# Designing a nanobody against a Rhodococcus DUF222 protein

The target is a DUF222 domain-containing protein from an unclassified Rhodococcus.

Target sequence: MSGTAGELADALVEQHASIARAQFVEIDAVTTLYFERCDEDEKAGGNAAVQGEFANIEVAFVLSVTEYAATRMIALGCDLRLRLRRVSAAFASGKIDVGQATALSEVLANVSEGALDLIEKLLVEGAAGCSSWV

Starting nanobody (both chains are numbered sequentially): EVQLVESGGGLVQAGGFLRLSCELRGSNFRAAVMAWFRQAPGKEREFVAGMGLDAYYAEFVKGRFTISRDNAKSTVYLQMSSLKPEDTAIYFCARTYSWVGFEKVSKVKYWGRGTQVTVSS

In silico complex, binder last:
């Protein structure tokens, strides 16, 4: 596809990538809030088992989403921050969106640390390839 | 209270080696992005290297420095090799939970006191 039709397709791909990058920034902000609240709860001498317990409620209120949705955002953010370096990089750059990142986090949930790097690489490359940017 | 305890600075000859350490207290170390910045006399503080799950380096590092972490000790390290007089600066440890903008001075909330590195000719 060359000429004007190719230019419109490139614009669509770039706009969706821009949305994906904004979604990453939102998940990053949610995750940052969660860990800051955990630190605050520990400093106050609260029960370790309930540290950060109210972060999902705070996120739900601020974003006007359900507590379930907020909990899932926090879970994704934690998984990206602590485990899924390749999913994180692809999401941050806009090569995959939040829906794809969530699906990858769920599919990879039971993968051992020893196998994670290779399997994550293959799955991320497959997901990013669906964007037709090659 | 969030505390960053730096060590390992000193005087070294050009071409030499130093290893800086920074222990994080009062935060979740595994979740943090740990970073090193430096400030030479009369210059602005600048990003050197950062580490979340991956390592990130400023262009001037060019493979001379290696950042690493030991989660069991809540400690991040900066292994500096092939040191040049232009590397002379105070080196600061920094902590953030955000992966957006960790290389920018304006985004850092928590700083260490800094450790002096002096590289003589």
């Amino acid at each position: 596809m060359s000429g004007t039709a190719g230019e419109l397709a490139d614009a669509l791909v770039e706009q969706h990538a821009s949305i994906a990058r904004a979604q990453f920034v939102e998940i990053d902000a949610v995750t940052t809030l969660y860990f800051e609240r955990c630190d605050e709860d520990e400093k106050a001498g609260g029960n370790a088992a309930v540290q950060g317990e109210f972060a999902n409620i705070e996120v739900a209120f601020v974003l006007s989403v359900t507590e379930y949705a907020a909990t899932r955002m926090i879970a994704l953010g934690c998984d990206l921050r602590l485990r899924l370096r390749r999913v994180s990089a692809a999401f941050a750059s806009g090569k995959i969106d939040v829906g794809q990142a969530t699906a990858l986090s769920e599919v990879l949930a039971n993968v051992s640390e020893g196998a994670l790097d290779l399997i994550e690489k293959l799955l991320v490359e497959g997901a990013a390839g669906c964007s037709s940017w090659v | 209270e969030v505390q960053l305890v730096e060590s390992g600075g000193g005087l070294v000859q050009a071409g030499g080696f130093l290893r800086l350490s920074c222990e994080l207290r009062g935060s979740n170390f595994r979740a943090a992005v740990m970073a090193w910045f430096r400030q030479a006399p009369g210059k602005e503080r600048e990003f050197v290297a950062g580490m979340g799950l991956d390592a990130y380096y400023a262009e001037f590092v060019k493979g001379r420095f290696t950042i690493s972490r030991d989660n069991a000790k809540s400690t991040v390290y900066l292994q500096m090799s092939s040191l040049k007089p232009e590397d002379t600066a105070i080196y600061f440890c920094a902590r953030t939970y955000s992966w957006v903008g960790f290389e920018k001075v304006s985004k850092v909330k928590y700083w260490g006191r800094g450790t002096q590195v002096t590289v003589s000719s």

Every structure and binding outcome here comes from computation, and nothing has been measured.

## Design 1

Does tyrosine in place of the binder's Leu53 improve predicted recognition of the target?

Result: No, predicted recognition is far worse. In the parent, the best design so far, this CDR2 leucine rests against the target's Arg81, Leu82, Arg83 and Arg85. With tyrosine, the binder cannot be placed reliably, perhaps because the ring is too bulky.

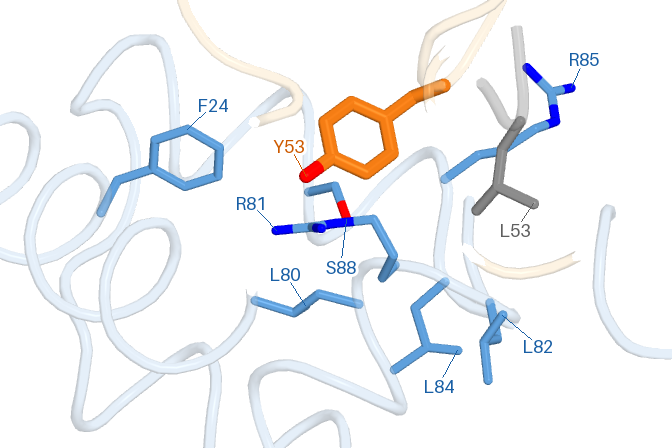
Tyrosine in place of Leu53, overlaid on the parent's pose near target Arg81, Leu82 and Arg85, with the old side chain gray, the new orange and the target blue. In every panel, a dashed line is a polar contact in that particular model; the text counts only contacts that most of the models share.

## Design 2

Does methionine in place of Leu53 leave predicted binding unchanged?

Result: No, it falls sharply. The model finds no dependable arrangement against the target's Arg81–Arg85 stretch. Methionine is hydrophobic too, so leucine's shorter, branched shape may matter.

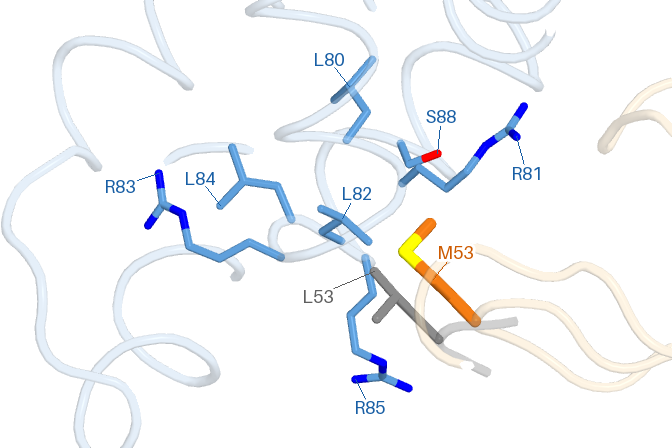
Methionine in place of Leu53, beside target Leu80 through Arg85.

## Design 3

Is the nanobody expected to bind better with phenylalanine in place of its Arg95?

Result: Yes, better, and this becomes the parent. The CDR3 arginine forms a salt bridge with target Glu36, whereas phenylalanine has no lasting contact with the target. The contacts do not explain the gain, though the ring might support the loop from within.

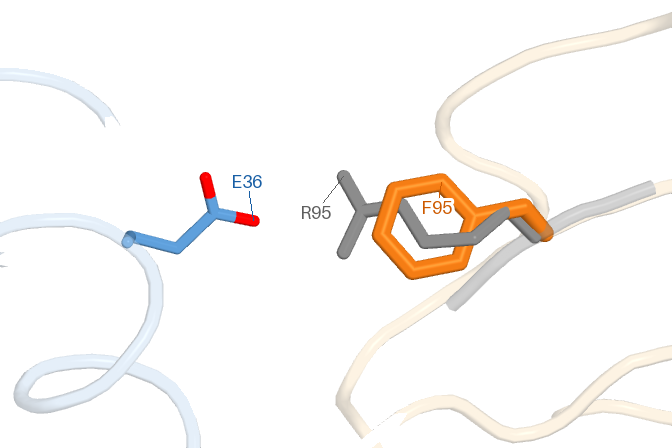
Phenylalanine in place of Arg95, with target Glu36.

## Design 4

Isoleucine in place of the binder's Tyr97: keep or toss?

Result: Toss; predicted binding is much worse. This CDR3 tyrosine lies against target Thr32, Phe35, Glu36 and Asp39. It hydrogen-bonds to Asp39 and, through its backbone, to Thr32 and Arg81. Isoleucine lacks both ring and hydroxyl, which may be why no reliable complex emerges.

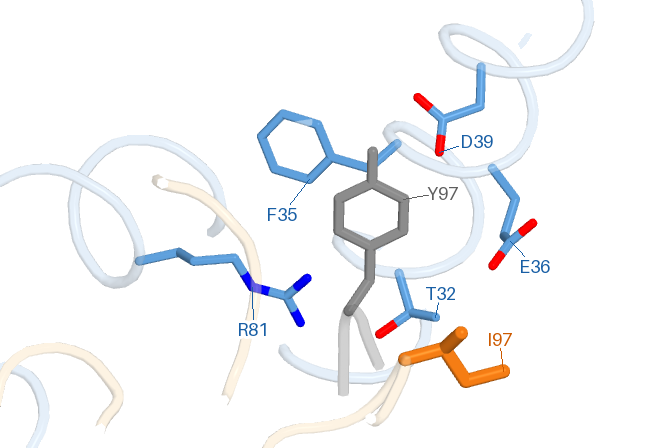
Isoleucine in place of Tyr97, among target Thr32, Phe35, Glu36 and Asp39.

## Design 5

Does glutamate in place of Tyr97 help or harm predicted binding?

Result: It harms it greatly, again leaving the binder's placement uncertain. Glutamate would bring negative charge toward target Glu36 and Asp39. Since uncharged isoleucine also fares badly, losing tyrosine's fit is probably part of the cost.

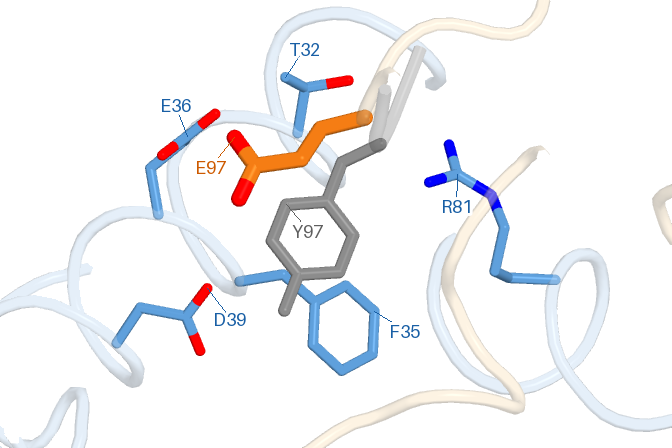
Glutamate in place of Tyr97, overlaid on the parent's pose near target Glu36 and Asp39.

## Design 6

With Phe95 now in the binder, is tyrosine in place of Leu53 worth pursuing?

Result: No, it is predicted to bind worse. Leucine sits against target Arg81, Leu82 and Arg85, while tyrosine only grazes Arg85 and Ser88. The penalty is milder on this parent, but the ring still seems a poor fit.

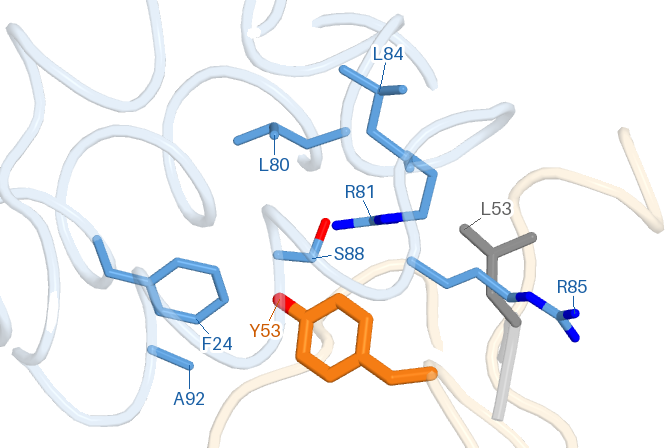
Tyrosine in place of Leu53, near target Arg81, Arg85 and Ser88.

## Design 7

Does leucine in place of the binder's Trp99 improve predicted recognition?

Result: Yes, it improves, and the parent now carries Phe95 and Leu99. Like tryptophan, the CDR3 leucine leans on target Phe24 and Arg81 and makes a backbone hydrogen bond to Asp28. It gives up contact with Ser88, suggesting that a compact fit matters more than reach.

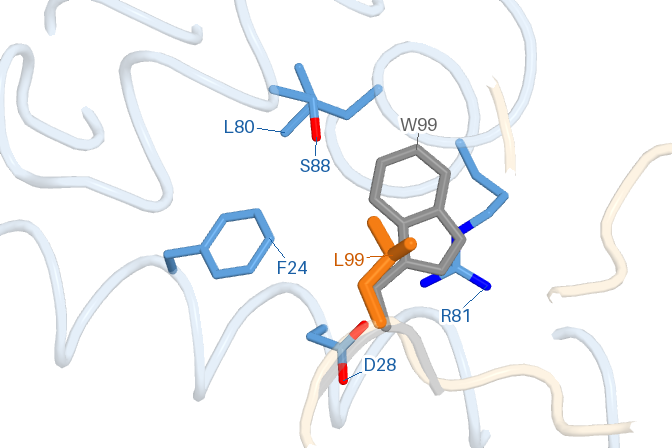
Leucine in place of Trp99, with target Phe24, Asp28, Arg81 and Ser88.

## Design 8

Does arginine in place of the binder's Lys109 leave predicted binding unchanged?

Result: Yes, essentially unchanged, so lysine stays. Either positive side chain reaches from CDR3 to form a salt bridge with target Glu36.

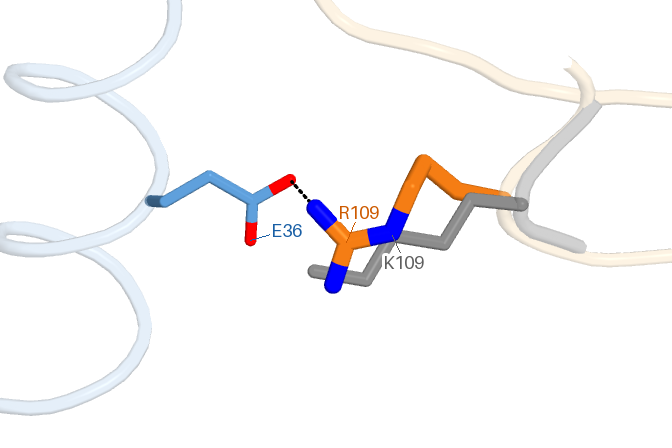
Arginine in place of Lys109, with target Glu36.

## Design 9

Is the nanobody expected to bind better with tyrosine in place of its Val33?

Result: No, worse. Neither residue at this CDR1 position consistently touches the target, so the contacts offer no explanation. The larger ring may disturb neighbouring loops.

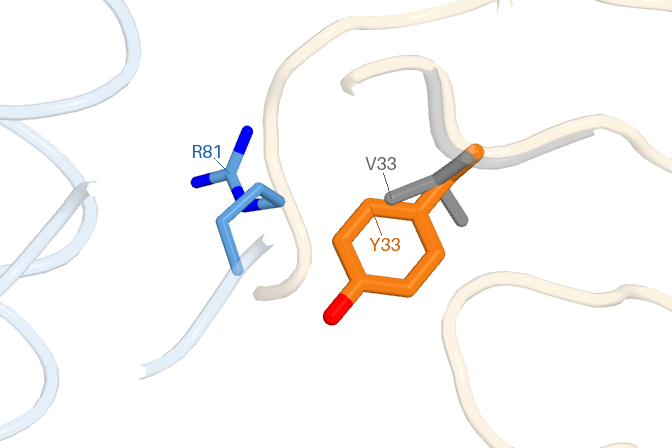
Tyrosine in place of Val33, with target Arg81.

## Design 10

Aspartate in place of Leu53: keep or toss?

Result: Either; predicted binding is about the same, and the parent retains leucine. Aspartate trades leucine's nonpolar contacts for a backbone hydrogen bond to target Arg85, plus close contact and hydrogen bonds with Ser88 and Ala89's backbone region. The binder's Arg30 gains a hydrogen bond to the backbone of target Leu82, while binder Asp54 no longer nestles against Arg85.

These exchanges appear to balance. Aspartate is closer to leucine in shape than methionine or tyrosine is, so compactness may be what position 53 needs.

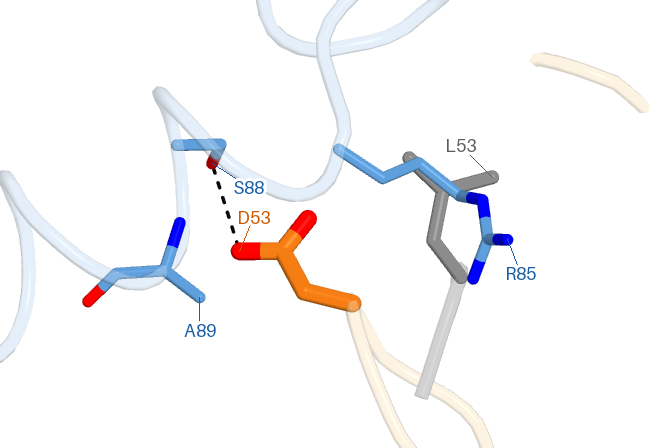
Aspartate in place of Leu53, with the parent overlaid on the new pose near target Arg85, Ser88 and Ala89.

## Design 11

Does glutamine in place of the binder's Asp54 help or harm predicted binding?

Result: It harms it. The CDR2 aspartate lies against target Arg85 and forms a salt bridge with it. Neutral glutamine merely brushes Arg85 and Ala89, so the lost charge pairing is the likely cause.

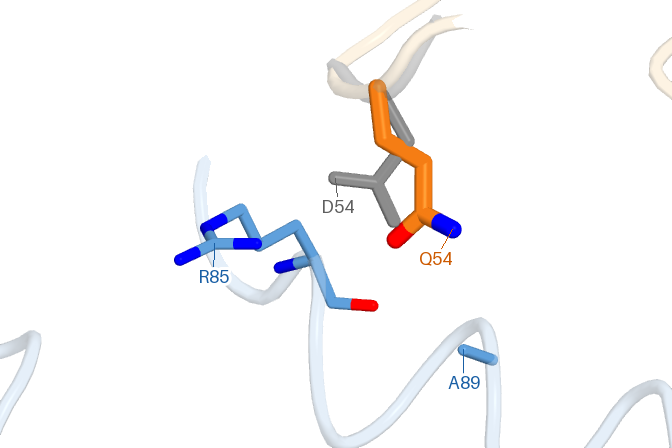
Glutamine in place of Asp54, near target Arg85 and Ala89.

## Design 12

Is proline in place of Val33 worth pursuing?

Result: No, it is predicted to bind far worse. Proline makes a glancing contact with target Arg81, where valine has no steady partner. Meanwhile, binder Leu53 leaves target Arg81, Leu82 and Arg83 for Ser88. Together with the tyrosine result, this suggests that valine helps position the binding loops.

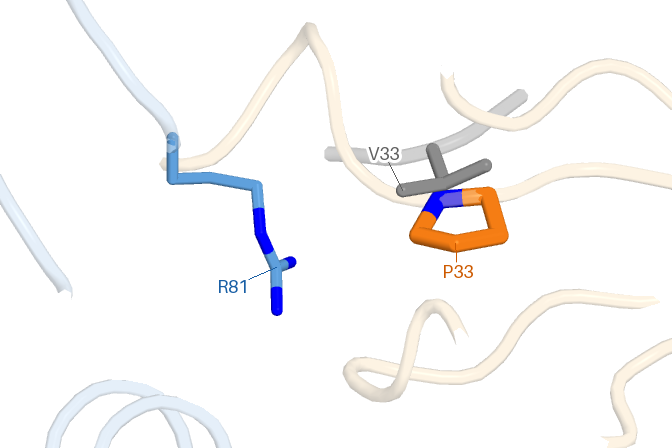
Proline in place of Val33, with target Arg81.

## Design 13

Does lysine in place of the binder's Ser98 improve predicted recognition?

Result: No, it is about the same, and serine stays. The CDR3 serine hydrogen-bonds to target Asp28, whereas lysine only skims Asp28, Thr32 and Arg81, forming no salt bridge. Binder Val100 gains a backbone hydrogen bond to Asp28 and Leu99 loses contact with Arg81, so gains and losses may cancel.

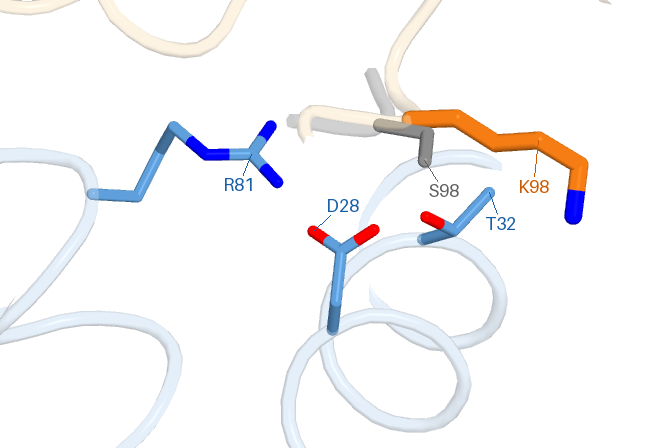
Lysine in place of Ser98, near target Asp28, Thr32 and Arg81.

## Design 14

Does glutamine in place of the binder's Arg30 leave predicted binding unchanged?

Result: Yes, much the same, and the parent stands. This CDR1 arginine lightly touches target Arg81 and Leu82, and glutamine just reaches Leu82. Neither seems to contribute much.

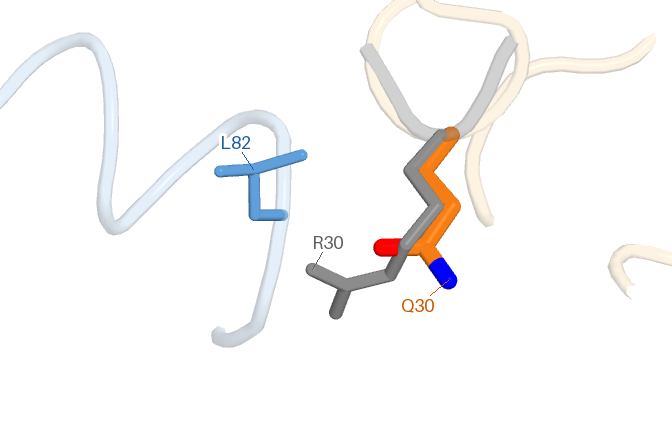
Glutamine in place of Arg30, with target Leu82.

## Design 15

Is the nanobody expected to bind better with aspartate in place of its Leu99?

Result: No, worse. The backbone hydrogen bond to target Asp28 survives, but contact with Phe24 and Arg81 disappears. Binder Leu53 also loses its contact with Arg83, and Asp54 its close fit against Arg85. A carboxylate probably suits this spot less well than nonpolar leucine or tryptophan.

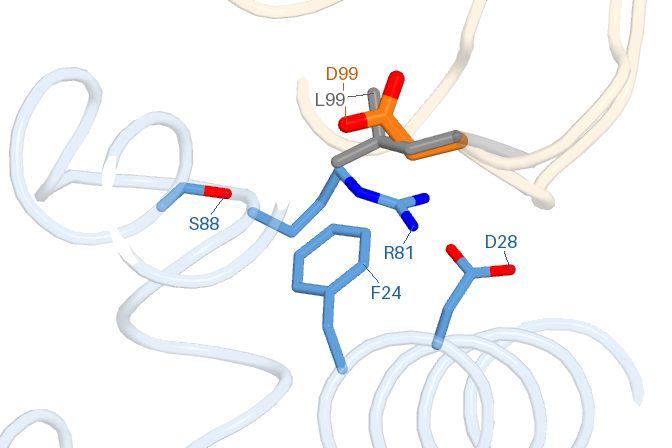
Aspartate in place of Leu99, among target Phe24, Asp28 and Arg81.

## Design 16

Asparagine in place of the binder's Gly101: keep or toss?

Result: Either; predicted binding hardly moves, and glycine stays. Neither residue at this CDR3 position holds a contact with the target. Binder Val100 gains a backbone hydrogen bond to target Asp28 while Lys109 loses its salt bridge with Glu36, apparently an even trade.

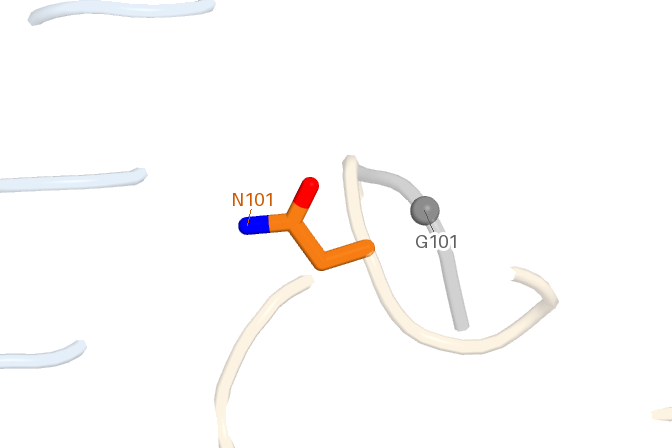
Asparagine in place of Gly101, with no target residue near enough to draw.

## What does this target want?

The best is Design 7, carrying phenylalanine in place of Arg95 and leucine in place of Trp99. Its interface is modelled with confidence, and it is predicted to bind far better than the starting nanobody.

Final sequence: EVQLVESGGGLVQAGGFLRLSCELRGSNFRAAVMAWFRQAPGKEREFVAGMGLDAYYAEFVKGRFTISRDNAKSTVYLQMSSLKPEDTAIYFCAFTYSLVGFEKVSKVKYWGRGTQVTVSS

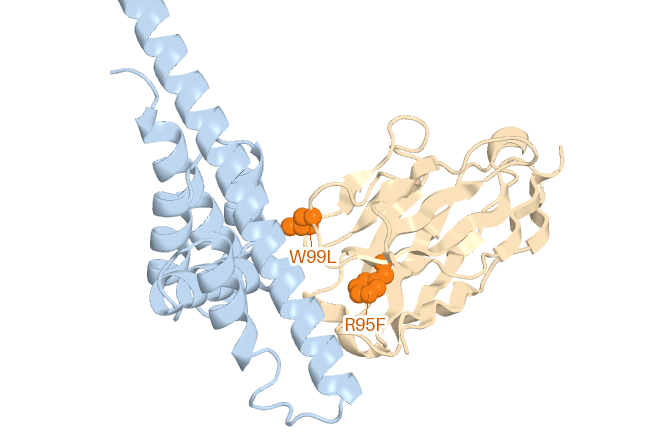
The final complex, with the target pale blue, the binder pale orange and the changed side chains as orange spheres.

In the binder's CDR3, the predictions favor Tyr97 against the target's Thr32–Asp39 helix surface and a medium-sized hydrophobic residue at 99 against Phe24 and Arg81. Val100 covers target Phe24, Val25 and Asp28, though it is never varied. Phenylalanine is preferred to arginine at 95, despite making no steady contact.

In CDR2, they favor a compact residue at 53, leucine or aspartate, and a negative charge at 54 facing target Arg85. Binder positions 30, 98, 101 and 109 tolerate the alternatives tried, without gain.

The changes the predictions advise against are isoleucine or glutamate at 97, tyrosine or methionine at 53, glutamine at 54, aspartate at 99, and tyrosine or proline at 33.